Notebook on a Minibinder for a Flavobacterial Dihydroorotase

The target was a protein annotated as dihydroorotase, from Flavobacteriaceae; the sequence used may be only one domain of it. Enzymes of that name catalyse a step in pyrimidine synthesis.

Target sequence: MKKYLIASILTLGMLTAQAQENDLANYEIKVGDTLELNEPKSGKYKYVKFPKLNFIKKRGGIGSPSDLDGEYVVVTKVRTTKKDITKIKVKRANGRKFFNAYPSMTVHFEDALGAGEVNIK

The binder was a helical minibinder of 92 residues.

Starting binder sequence: SEEKREFIIDLADFSLQLIEEIQGRPRVIRRLRRMVEEVIRLARNGRLRRAARLLKRVLDELIDVFDEQPNGEDPEDQAMAVLDSVEELLSQ

Predicted starting complex, target first:
Amino acid sequence: MKKYLIASILTLGMLTAQAQENDLANYEIKVGDTLELNEPKSGKYKYVKFPKLNFIKKRGGIGSPSDLDGEYVVVTKVRTTKKDITKIKVKRANGRKFFNAYPSMTVHFEDALGAGEVNIK
Amino acid sequence: SEEKREFIIDLADFSLQLIEEIQGRPRVIRRLRRMVEEVIRLARNGRLRRAARLLKRVLDELIDVFDEQPNGEDPEDQAMAVLDSVEELLSQ
């Protein structure tokens, strides 16, 4: 009695997951959108662009990229480069500066989303 | 203030590092270096708003140069971060 229900749930789950993944790949990021930072397992962001560490220390900044894991950021600017990369500027949702020093950071949106470095909220 | 002057000079010094990442354009490099040297002179003489406006012009050109340069993505990102700090200063 329950075996065909289980098969139907698995099929719907697969279709829903695939449709959801396609929607994310085509998502049109805009000013005001919220993202969650998600530190990759390697421990090194590739597409969330942090200021160089020596410049952070010179400004009296403190912290590391790991301190931002799970933090919410808000898109303040969207720019498509001549190389067709969507670069966005983000600020922290809590109003604080990144590392007590920088009001915003740059994210290469499509690659960051595809690599799991950001989640759309 | 003295804090803002030091900050502008720090941003100018970082911009000099970015200028060194320009490939194959020695006349552009020389012009931008002269502009940053003037930023530093203006800042040392207390002309902070004018120094920041000139530095903004340097960073706007750096972004355009790196947008067209092979492997210019990372220095472009850094120039954009410096520009954000300069624009924050100009909004005060």
């Amino acid at each position: 009695m329950k075996k065909y229900l289980i098969a139907s749930i698995l099929t719907l789950g697969m279709l829903t997951a695939q449709a959801q993944e396609n929607d994310l790949a085509n998502y049109e990021i805009k000013v005001g959108d919220t993202l969650e930072l998600n530190e990759p397992k390697s421990g090194k962001y590739k597409y969330v662009k942090f200021p160089k560490l020596n410049f952070i220390k010179k400004r009296g900044g403190i912290g590391s990229p790991s301190d931002l894991d799970g933090e919410y950021v808000v898109v303040t600017k969207v720019r498509t480069t001549k190389k067709d990369i969507t670069k966005i500027k983000v600020k922290r949702a809590n109003g604080r500066k990144f590392f007590n020093a920088y009001p915003s950071m740059t994210v290469h949106f499509e690659d960051a989303l595809g690599a799991g470095e950001v989640n759309i909220k | 203030s003295e804090e803002k002057r030091e900050f502008i000079i720090d941003l100018a010094d970082f911009s000099l590092q970015l200028i060194e990442e320009i490939q194959g354009r020695p006349r552009v490099i020389r012009r931008l270096r002269r502009m940053v040297e003037e930023v530093i002179r203006l800042a040392r003489n207390g002309r902070l708003r004018r120094a920041a406006r000139l530095l903004k012009r340097v960073l706007d050109e750096l972004i355009d140069v790196f947008d067209e340069q092979p492997n210019g993505e990372d220095p472009e990102d850094q120039a954009m971060a410096v520009l954000d700090s300069v624009e924050e200063l100009l909004s005060q």

All structures and binding outcomes here were computed by a prediction model; none was measured in an assay.

The site on the target was strongly basic, with a greasy patch at one end. Lys77, Arg79, Lys87 and Lys89 lay on strands, along with Thr81, Ile85, Thr106 and His108. Lys49, Lys52, Lys82, Lys83 and Lys97 sat in loops. A target helix offered Phe55, Ile56, Lys58 and Arg59, and nearby loops added Leu53, Ala101, Tyr102 and Pro103. The starting binder met this surface mainly with acidic residues on its helices 3 and 4, while Phe7 and Leu11 on helix 1 lay against the target's Arg59 and Phe55. This design was the first incumbent, and each round below altered whichever incumbent stood at the time.

Round 1. The mutation was Asp67 to His, on binder helix 3. Engineered into the incumbent, it was predicted to loosen binding to the target. Asp67 had formed a salt bridge with the target's Arg79, and its side chain had hydrogen-bonded to the backbone of Lys82 while resting against that residue. The model did not place His67 reliably, so its new contacts could not be read. A likely reason is the loss of a negative charge in a basic setting. The incumbent stayed.

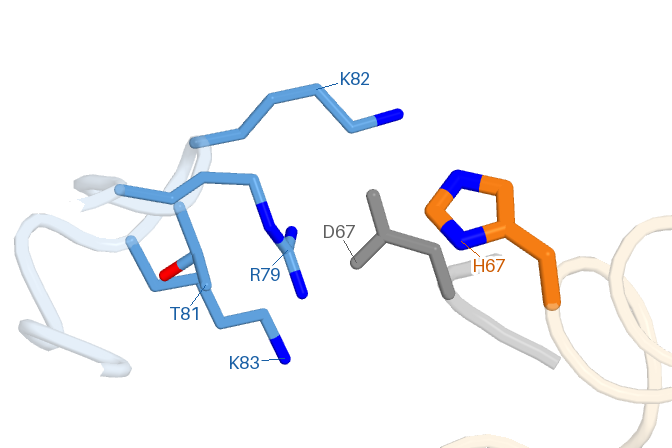
Binder Asp67 to His, with the old side chain in gray, the new one in orange and the target's Arg79, Thr81, Lys82 and Lys83 in blue. Here and below, any dashes link polar atoms that lie close in one sampled model; a bond that most other predictions lack is treated as absent in the text.

Round 2. Two mutations were made together: Phe7 to His on helix 1 and Asp77 to Asn on helix 4. Taken together, they might well bind the target less tightly than the incumbent, by prediction. Phe7 had lain against the target's Arg59. Asp77 had paired with Lys87 in a salt bridge, hydrogen-bonded to His108 and touched Lys49. Neither replacement was placed with confidence. Asn has no charge to offer Lys87, which may have contributed, but the pair was never separated. The incumbent was kept.

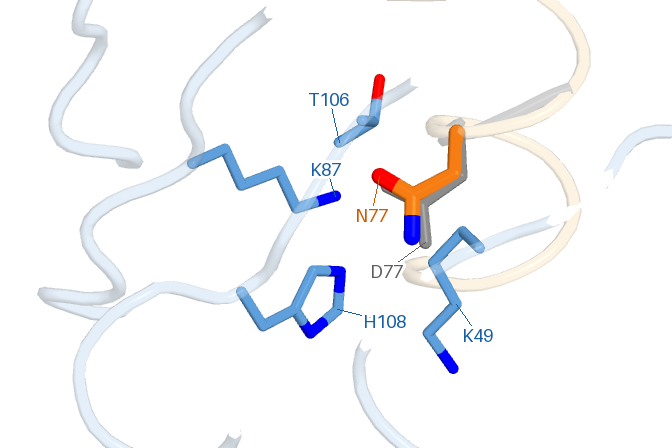
Binder Asp77 to Asn, laid onto the earlier design's pose, near the target's Lys49, Lys87, Thr106 and His108.

Round 3. Phe66 to Leu on helix 3 was combined with Gln78 to Leu on helix 4. The two mutations in the binder were expected to lower affinity for the target. Phe66 had made only slight contact with the target's Lys83, and Gln78 had rested against Lys52. The modelled positions of both leucines were uncertain. The known contacts were too few to explain the result, and neither mutation could be singled out. The incumbent did not change.

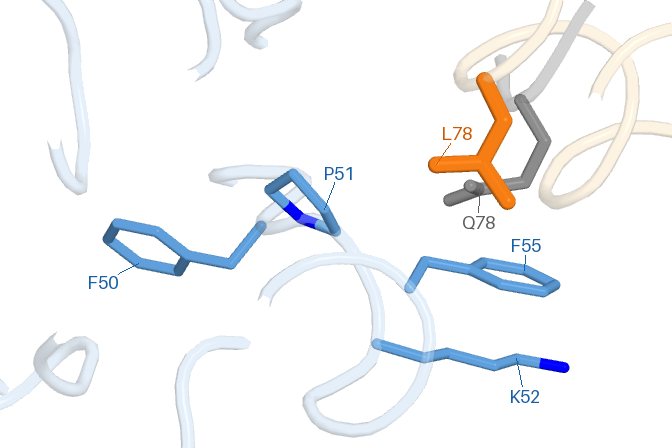
Binder Gln78 to Leu, near the target's Phe50, Pro51, Lys52 and Phe55.

Round 4. The mutation was Ser85 to Phe, on helix 4. Seemingly, the variant's predicted affinity for the target was far higher than the incumbent's. Ser85 had only grazed the target's Tyr102 and Pro103. Phe85 lay against both, and against Leu53, Ile56 and Ala101 as well. Contacts also grew on helix 1, where Phe7 reached Phe55 and Ile56, and Asp10 reached Phe55. The probable reason is that a large aromatic side chain filled a greasy patch that a small polar serine could not. This design became the incumbent.

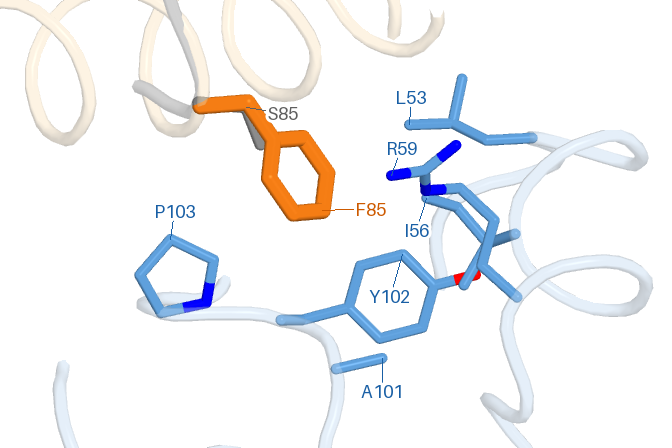
Binder Ser85 to Phe, near the target's Leu53, Ile56, Arg59, Ala101, Tyr102 and Pro103.

Round 5. Met80 to Leu and Phe85 to Met were made together, both on helix 4. Engineered into the incumbent, the pair was predicted to loosen binding to the target by a large margin. Met80 had covered the target's Lys87 and Lys89; Leu80 kept only Lys89, adding a hydrogen bond from its own backbone. Phe85 had touched five target residues, whereas Met85 touched Phe55 and Tyr102. Helix 1 lost contacts too: Phe7 and Asp10 with Phe55, and Phe14 with Leu53. The thinner, non-aromatic Met85 probably filled the greasy patch less well, though Leu80 may have shared the cost. The incumbent remained.

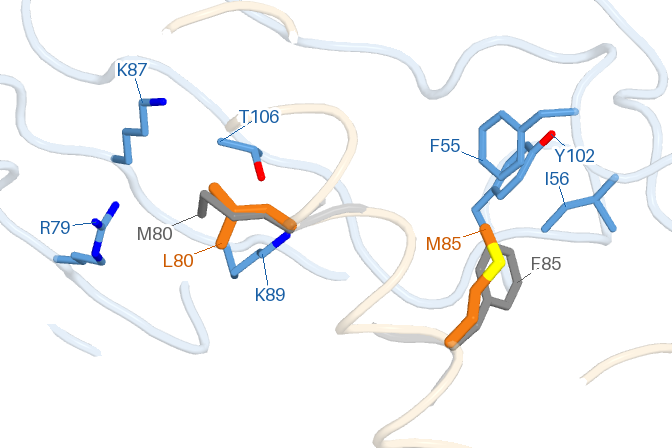
Binder Phe85 to Met and Met80 to Leu, near the target's Phe55, Ile56, Arg79, Lys87, Lys89, Tyr102 and Thr106.

Round 6. Asp67 to Glu on helix 3 was paired with Met80 to Trp on helix 4. Taken together, these mutations might well bind the target less tightly than the incumbent, by prediction. Glu67 kept every contact of Asp67: the salt bridge with the target's Arg79, the hydrogen bond to the backbone of Lys82, and the packing against Thr81 and Lys82. Trp80 touched more than Met80 had, spreading over Lys77, Arg79, Lys87, Ile88, Lys89 and Thr106. The backbone hydrogen bond from Gln69 to Lys83 disappeared. That one loss hardly explains the result, and the added contacts point the other way. The incumbent stood.

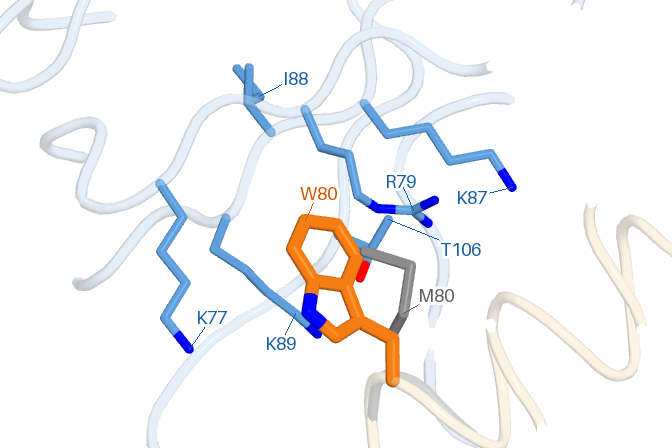
Binder Met80 to Trp, near the target's Lys77, Arg79, Lys87, Ile88, Lys89 and Thr106.

Round 7. Asp77 to Leu and Glu88 to Gln were introduced together on helix 4. In the binder, the pair was expected to lower affinity for the target greatly. Asp77 had bridged to the target's Lys87 and hydrogen-bonded to His108, and Glu88 had bridged to Lys97 while lying against Pro103. Neither new side chain had a dependable modelled position. Both mutations removed a negative charge facing a lysine, a plausible shared cause, but their separate effects stayed unknown. The incumbent was retained.

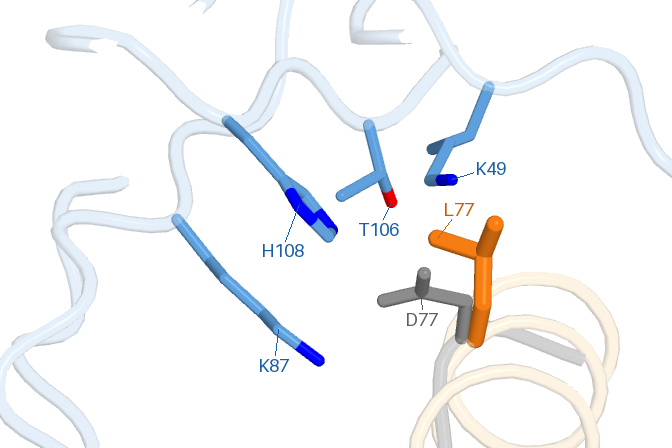
Binder Asp77 to Leu, laid onto the earlier design's pose, near the target's Lys49, Lys87, Thr106 and His108.

Round 8. The mutation was Glu88 to Tyr, on helix 4. Seemingly, the variant's predicted affinity for the target was lower than the incumbent's. Tyr88 still lay against the target's Pro103, but the salt bridge that Glu88 had made with Lys97 was gone. With the Pro103 contact preserved, the missing charge is the likelier cause. The incumbent held its place.

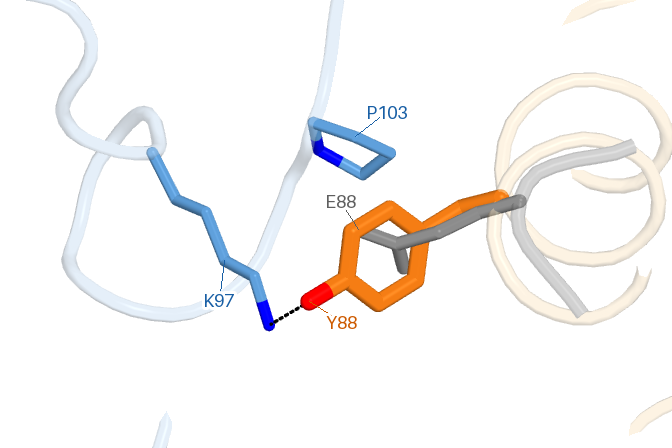
Binder Glu88 to Tyr, near the target's Lys97 and Pro103.

Round 9. The mutation was Glu6 to Gln, on helix 1. Engineered into the incumbent, it was predicted to preserve binding to the target, with about the same result. Glu6 had made only marginal contact with the target's Arg59, and Gln6 made no lasting contact at all. A residue with so little hold on the target probably had little to lose. With no gain to carry forward, the incumbent was unchanged.

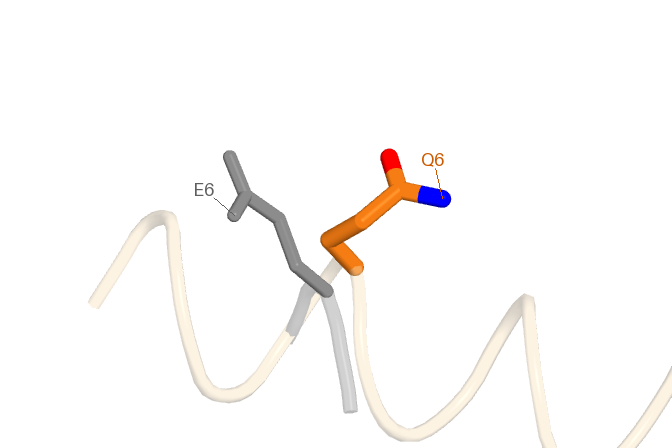
Binder Glu6 to Gln, with no target residue close enough to be drawn.

Round 10. Phe14 to Tyr on helix 1 was combined with Ala81 to Asp on helix 4. Taken together, the two mutations might well bind the target more tightly than the incumbent, by prediction. Tyr14 kept the contacts of Phe14 with the target's Leu53 and Phe55. Asp81 stayed against Pro51, as Ala81 had, and added a salt bridge with Lys89. Binder Ile63 also came to rest against Arg79. The new acid beside a lysine is a reasonable explanation, although the share due to Tyr14 was not isolated. This double mutant became the incumbent.

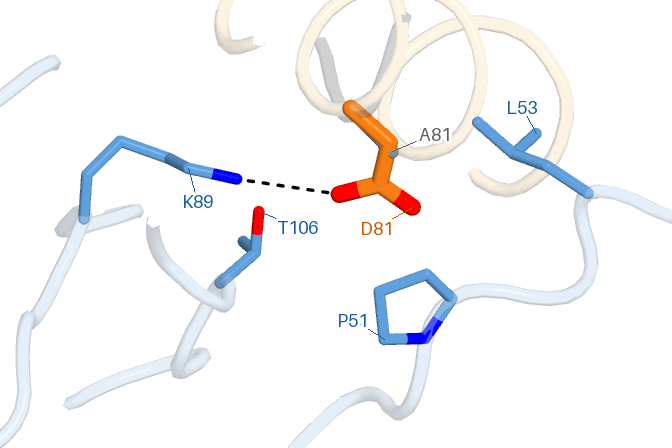
Binder Ala81 to Asp, near the target's Pro51, Leu53, Lys89 and Thr106.

Round 11. Ile63 to Gln on helix 3 and Asp84 to His on helix 4 were tried together. The two mutations in the binder were expected to lower affinity for the target greatly. Ile63 had lain against the target's Arg79. Asp84 had formed a salt bridge with Lys89 and a hydrogen bond to Ser104. The model gave no trustworthy position for either replacement. Removing the acid near Lys89 may have hurt, but the Ile63 change could also have contributed. The incumbent stayed.

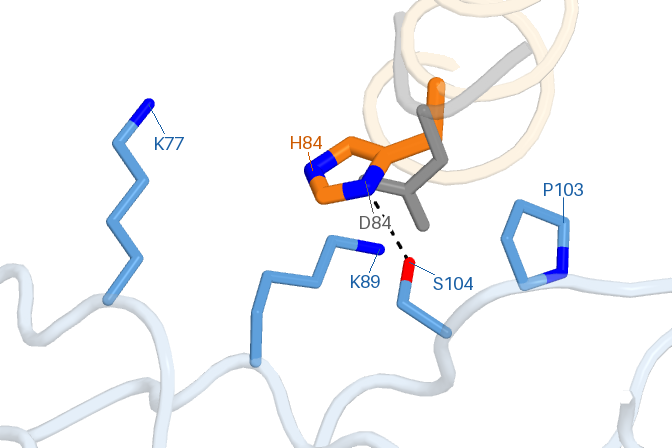
Binder Asp84 to His, near the target's Lys77, Lys89, Pro103 and Ser104.

Round 12. The mutation was Glu73 to Trp, near the start of helix 4. Seemingly, the variant's predicted affinity for the target was far lower than the incumbent's. Glu73 had hydrogen-bonded to the target's His108 and packed against it. Trp73 kept the packing and added Ile85, but not the hydrogen bond. Elsewhere, Asp74 gained a salt bridge with Lys52, while Asp81 lost its contact with Pro51. Replacing an acid with a bulky uncharged ring probably suited this basic area poorly. The incumbent was kept.

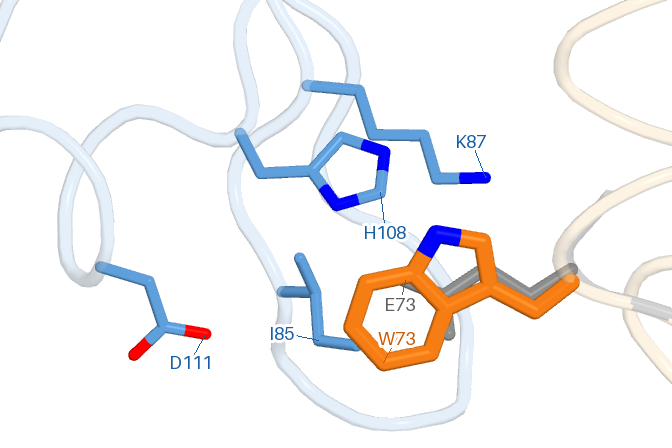
Binder Glu73 to Trp, near the target's Ile85, Lys87, His108 and Asp111.

Round 13. Asp81 to Trp and Phe85 to Val were made together on helix 4. Engineered into the incumbent, they were predicted to loosen binding to the target by a large margin. Trp81 touched the target's Pro51, Phe55 and Tyr102 but gave up the salt bridge with Lys89. Val85 kept only a faint contact with Tyr102, where Phe85 had covered five residues. Asp77 gained packing against Lys49, while Ile63 lost Arg79 and Glu73 lost its hydrogen bond to His108. The small Val85 probably left the greasy patch underfilled, but the loss at position 81 could not be separated from it. The incumbent remained.

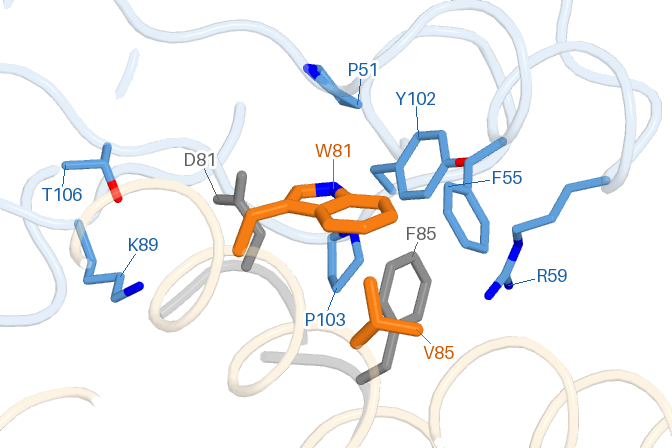
Binder Asp81 to Trp and Phe85 to Val, near the target's Pro51, Phe55, Arg59, Lys89, Tyr102, Pro103 and Thr106.

Round 14. Asp77 to Gln was paired with Phe85 to Tyr, both on helix 4. Taken together, these mutations might well bind the target far less tightly than the incumbent, by prediction. Gln77 touched the target's Lys49 and Thr106 and hydrogen-bonded to Thr106, but lost the salt bridge with Lys87 and the hydrogen bond to His108. Tyr85 kept Leu53, Ile56, Tyr102 and Pro103, and its side chain hydrogen-bonded to the backbone of Ala101. Met80 gained Thr106, while contacts from Ile63, Gln69 and Glu73 were lost. The missing charge at position 77 is one plausible cause; the cost of Tyr85 remained unresolved. The incumbent stood.

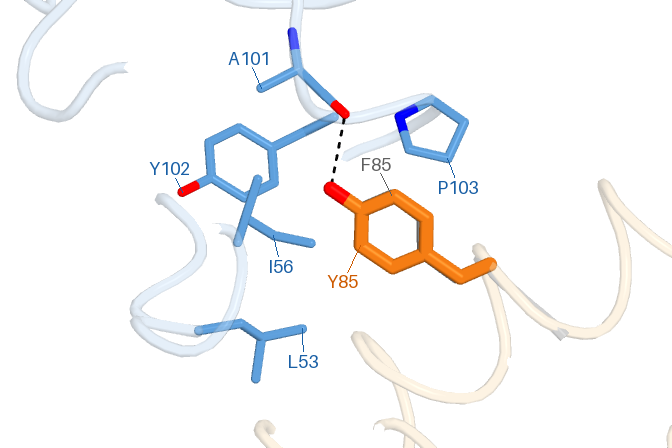
Binder Phe85 to Tyr, near the target's Leu53, Ile56, Ala101, Tyr102 and Pro103.

Round 15. Glu68 to Thr on helix 3 was joined to Asp81 to His on helix 4. The two mutations in the binder were expected to lower affinity for the target greatly. Thr68 still touched the target's Lys82 but lost the salt bridge. His81 made several new contacts, with Lys49, Phe50, Pro51 and Thr106, including hydrogen bonds to the Lys49 backbone and to Thr106; its predecessor's salt bridge with Lys89 was lost. Gln78 also gained a hydrogen bond to the backbone of Lys52. Two acid-to-lysine pairings vanished at once, which may outweigh the gains. The incumbent did not change.

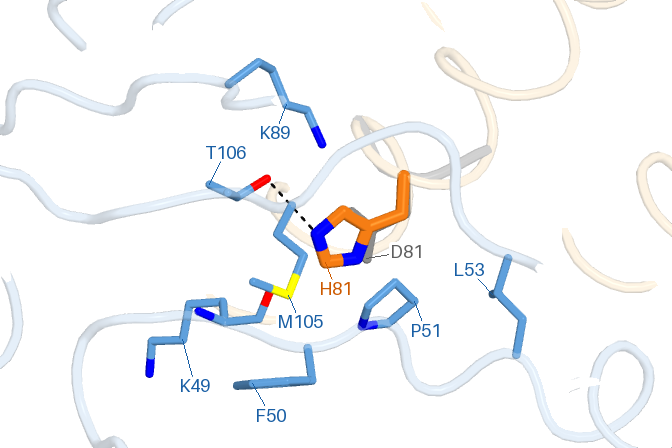
Binder Asp81 to His, near the target's Lys49, Phe50, Pro51, Leu53, Lys89, Met105 and Thr106.

Round 16. Asn71 to His, in a binder loop, accompanied Asp77 to Ser on helix 4. Seemingly, the double variant's predicted affinity for the target was far lower than the incumbent's. Asn71 had no lasting contact with the target, while Asp77 had held Lys87 by a salt bridge and His108 by a hydrogen bond. Neither new residue was placed clearly. Serine's lack of charge is a likely contributor, though His71 was not tested separately. The incumbent was retained.

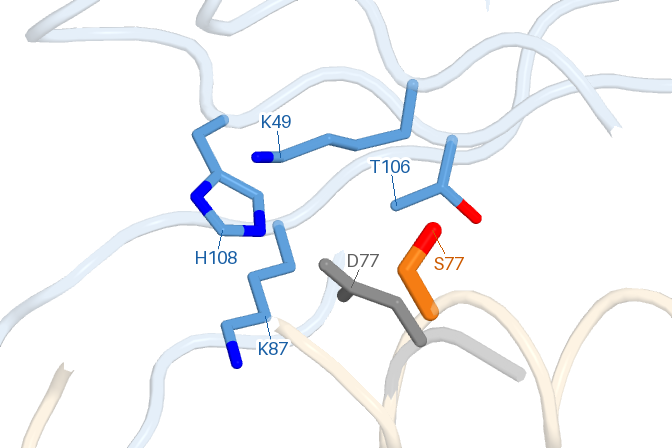
Binder Asp77 to Ser, near the target's Lys49, Lys87, Thr106 and His108.

Round 17. The mutation was Glu73 to Tyr, on helix 4. Engineered into the incumbent, it was predicted to loosen binding to the target. Tyr73 kept the hydrogen bond and packing with the target's His108, reached Ile85 and Lys87, and made a backbone hydrogen bond to Lys87. The outcome therefore ran against the contact list. The lost negative charge in a basic area is a possible reason. The incumbent stayed.

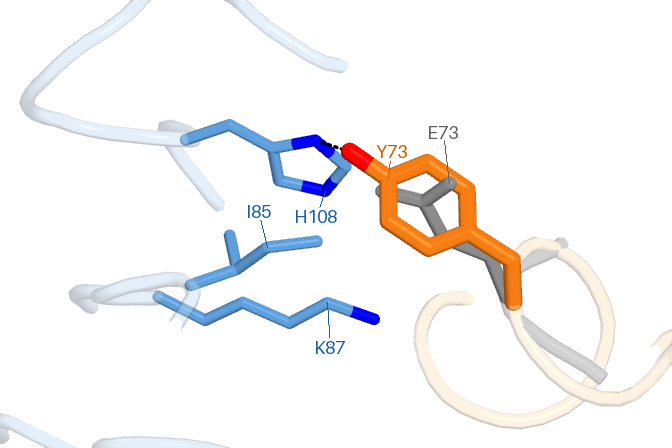
Binder Glu73 to Tyr, near the target's Ile85, Lys87 and His108.

The best design overall was the one from round 10, carrying Ser85 to Phe, Phe14 to Tyr and Ala81 to Asp. It was predicted to bind far more tightly than the starting design, through a confidently modelled interface.

Final binder sequence: SEEKREFIIDLADYSLQLIEEIQGRPRVIRRLRRMVEEVIRLARNGRLRRAARLLKRVLDELIDVFDEQPNGEDPEDQAMDVLDFVEELLSQ

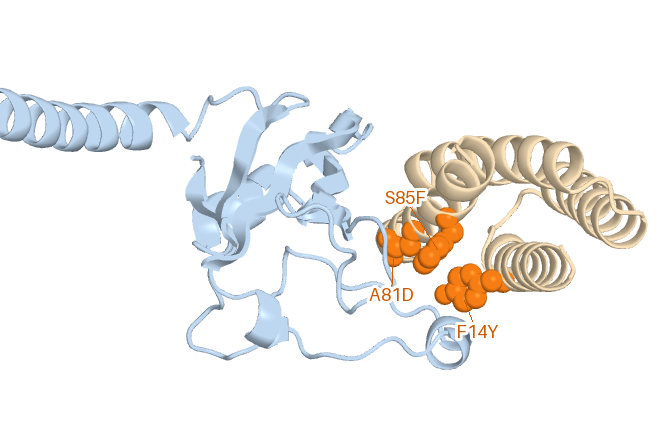
The whole final complex, with the target in pale blue, the binder in pale orange and the side chains that differ from the start shown as orange spheres.

What this target wants from a binder

The predictions favored a large aromatic side chain at binder position 85, set against the target's Leu53, Ile56, Ala101, Tyr102 and Pro103. Phe gave the clearest gain, and it came alone. Met, Val and Tyr there all belonged to losing pairs, so phenylalanine is the safest choice, but the cost of each substitute is unproven. On helix 1, Tyr14 kept the contacts of Phe14 with Leu53 and Phe55 and is acceptable in the best design.

Around that patch, the predictions favored acids facing the basic surface. The clearest cases, tested alone, were Asp67 near Arg79 and Lys82, Glu73 near His108, and Glu88 near Lys97: their tested uncharged or weakly basic replacements lost. Asp77, facing Lys87 and His108, lost in all four replacements, though always with a second mutation present. Asp81 and Asp84, both near Lys89, and Glu68, near Lys82, look worth keeping on the same charge argument, with the same doubt.

The predictions advised against trading these acids for neutral side chains, even when the replacement touched more of the target. Trp73, Tyr73 and the paired variants with Trp80 or His81 all gained contacts yet ranked lower. On this surface, matching charge and filling the greasy patch appeared to matter more than simply adding contacts.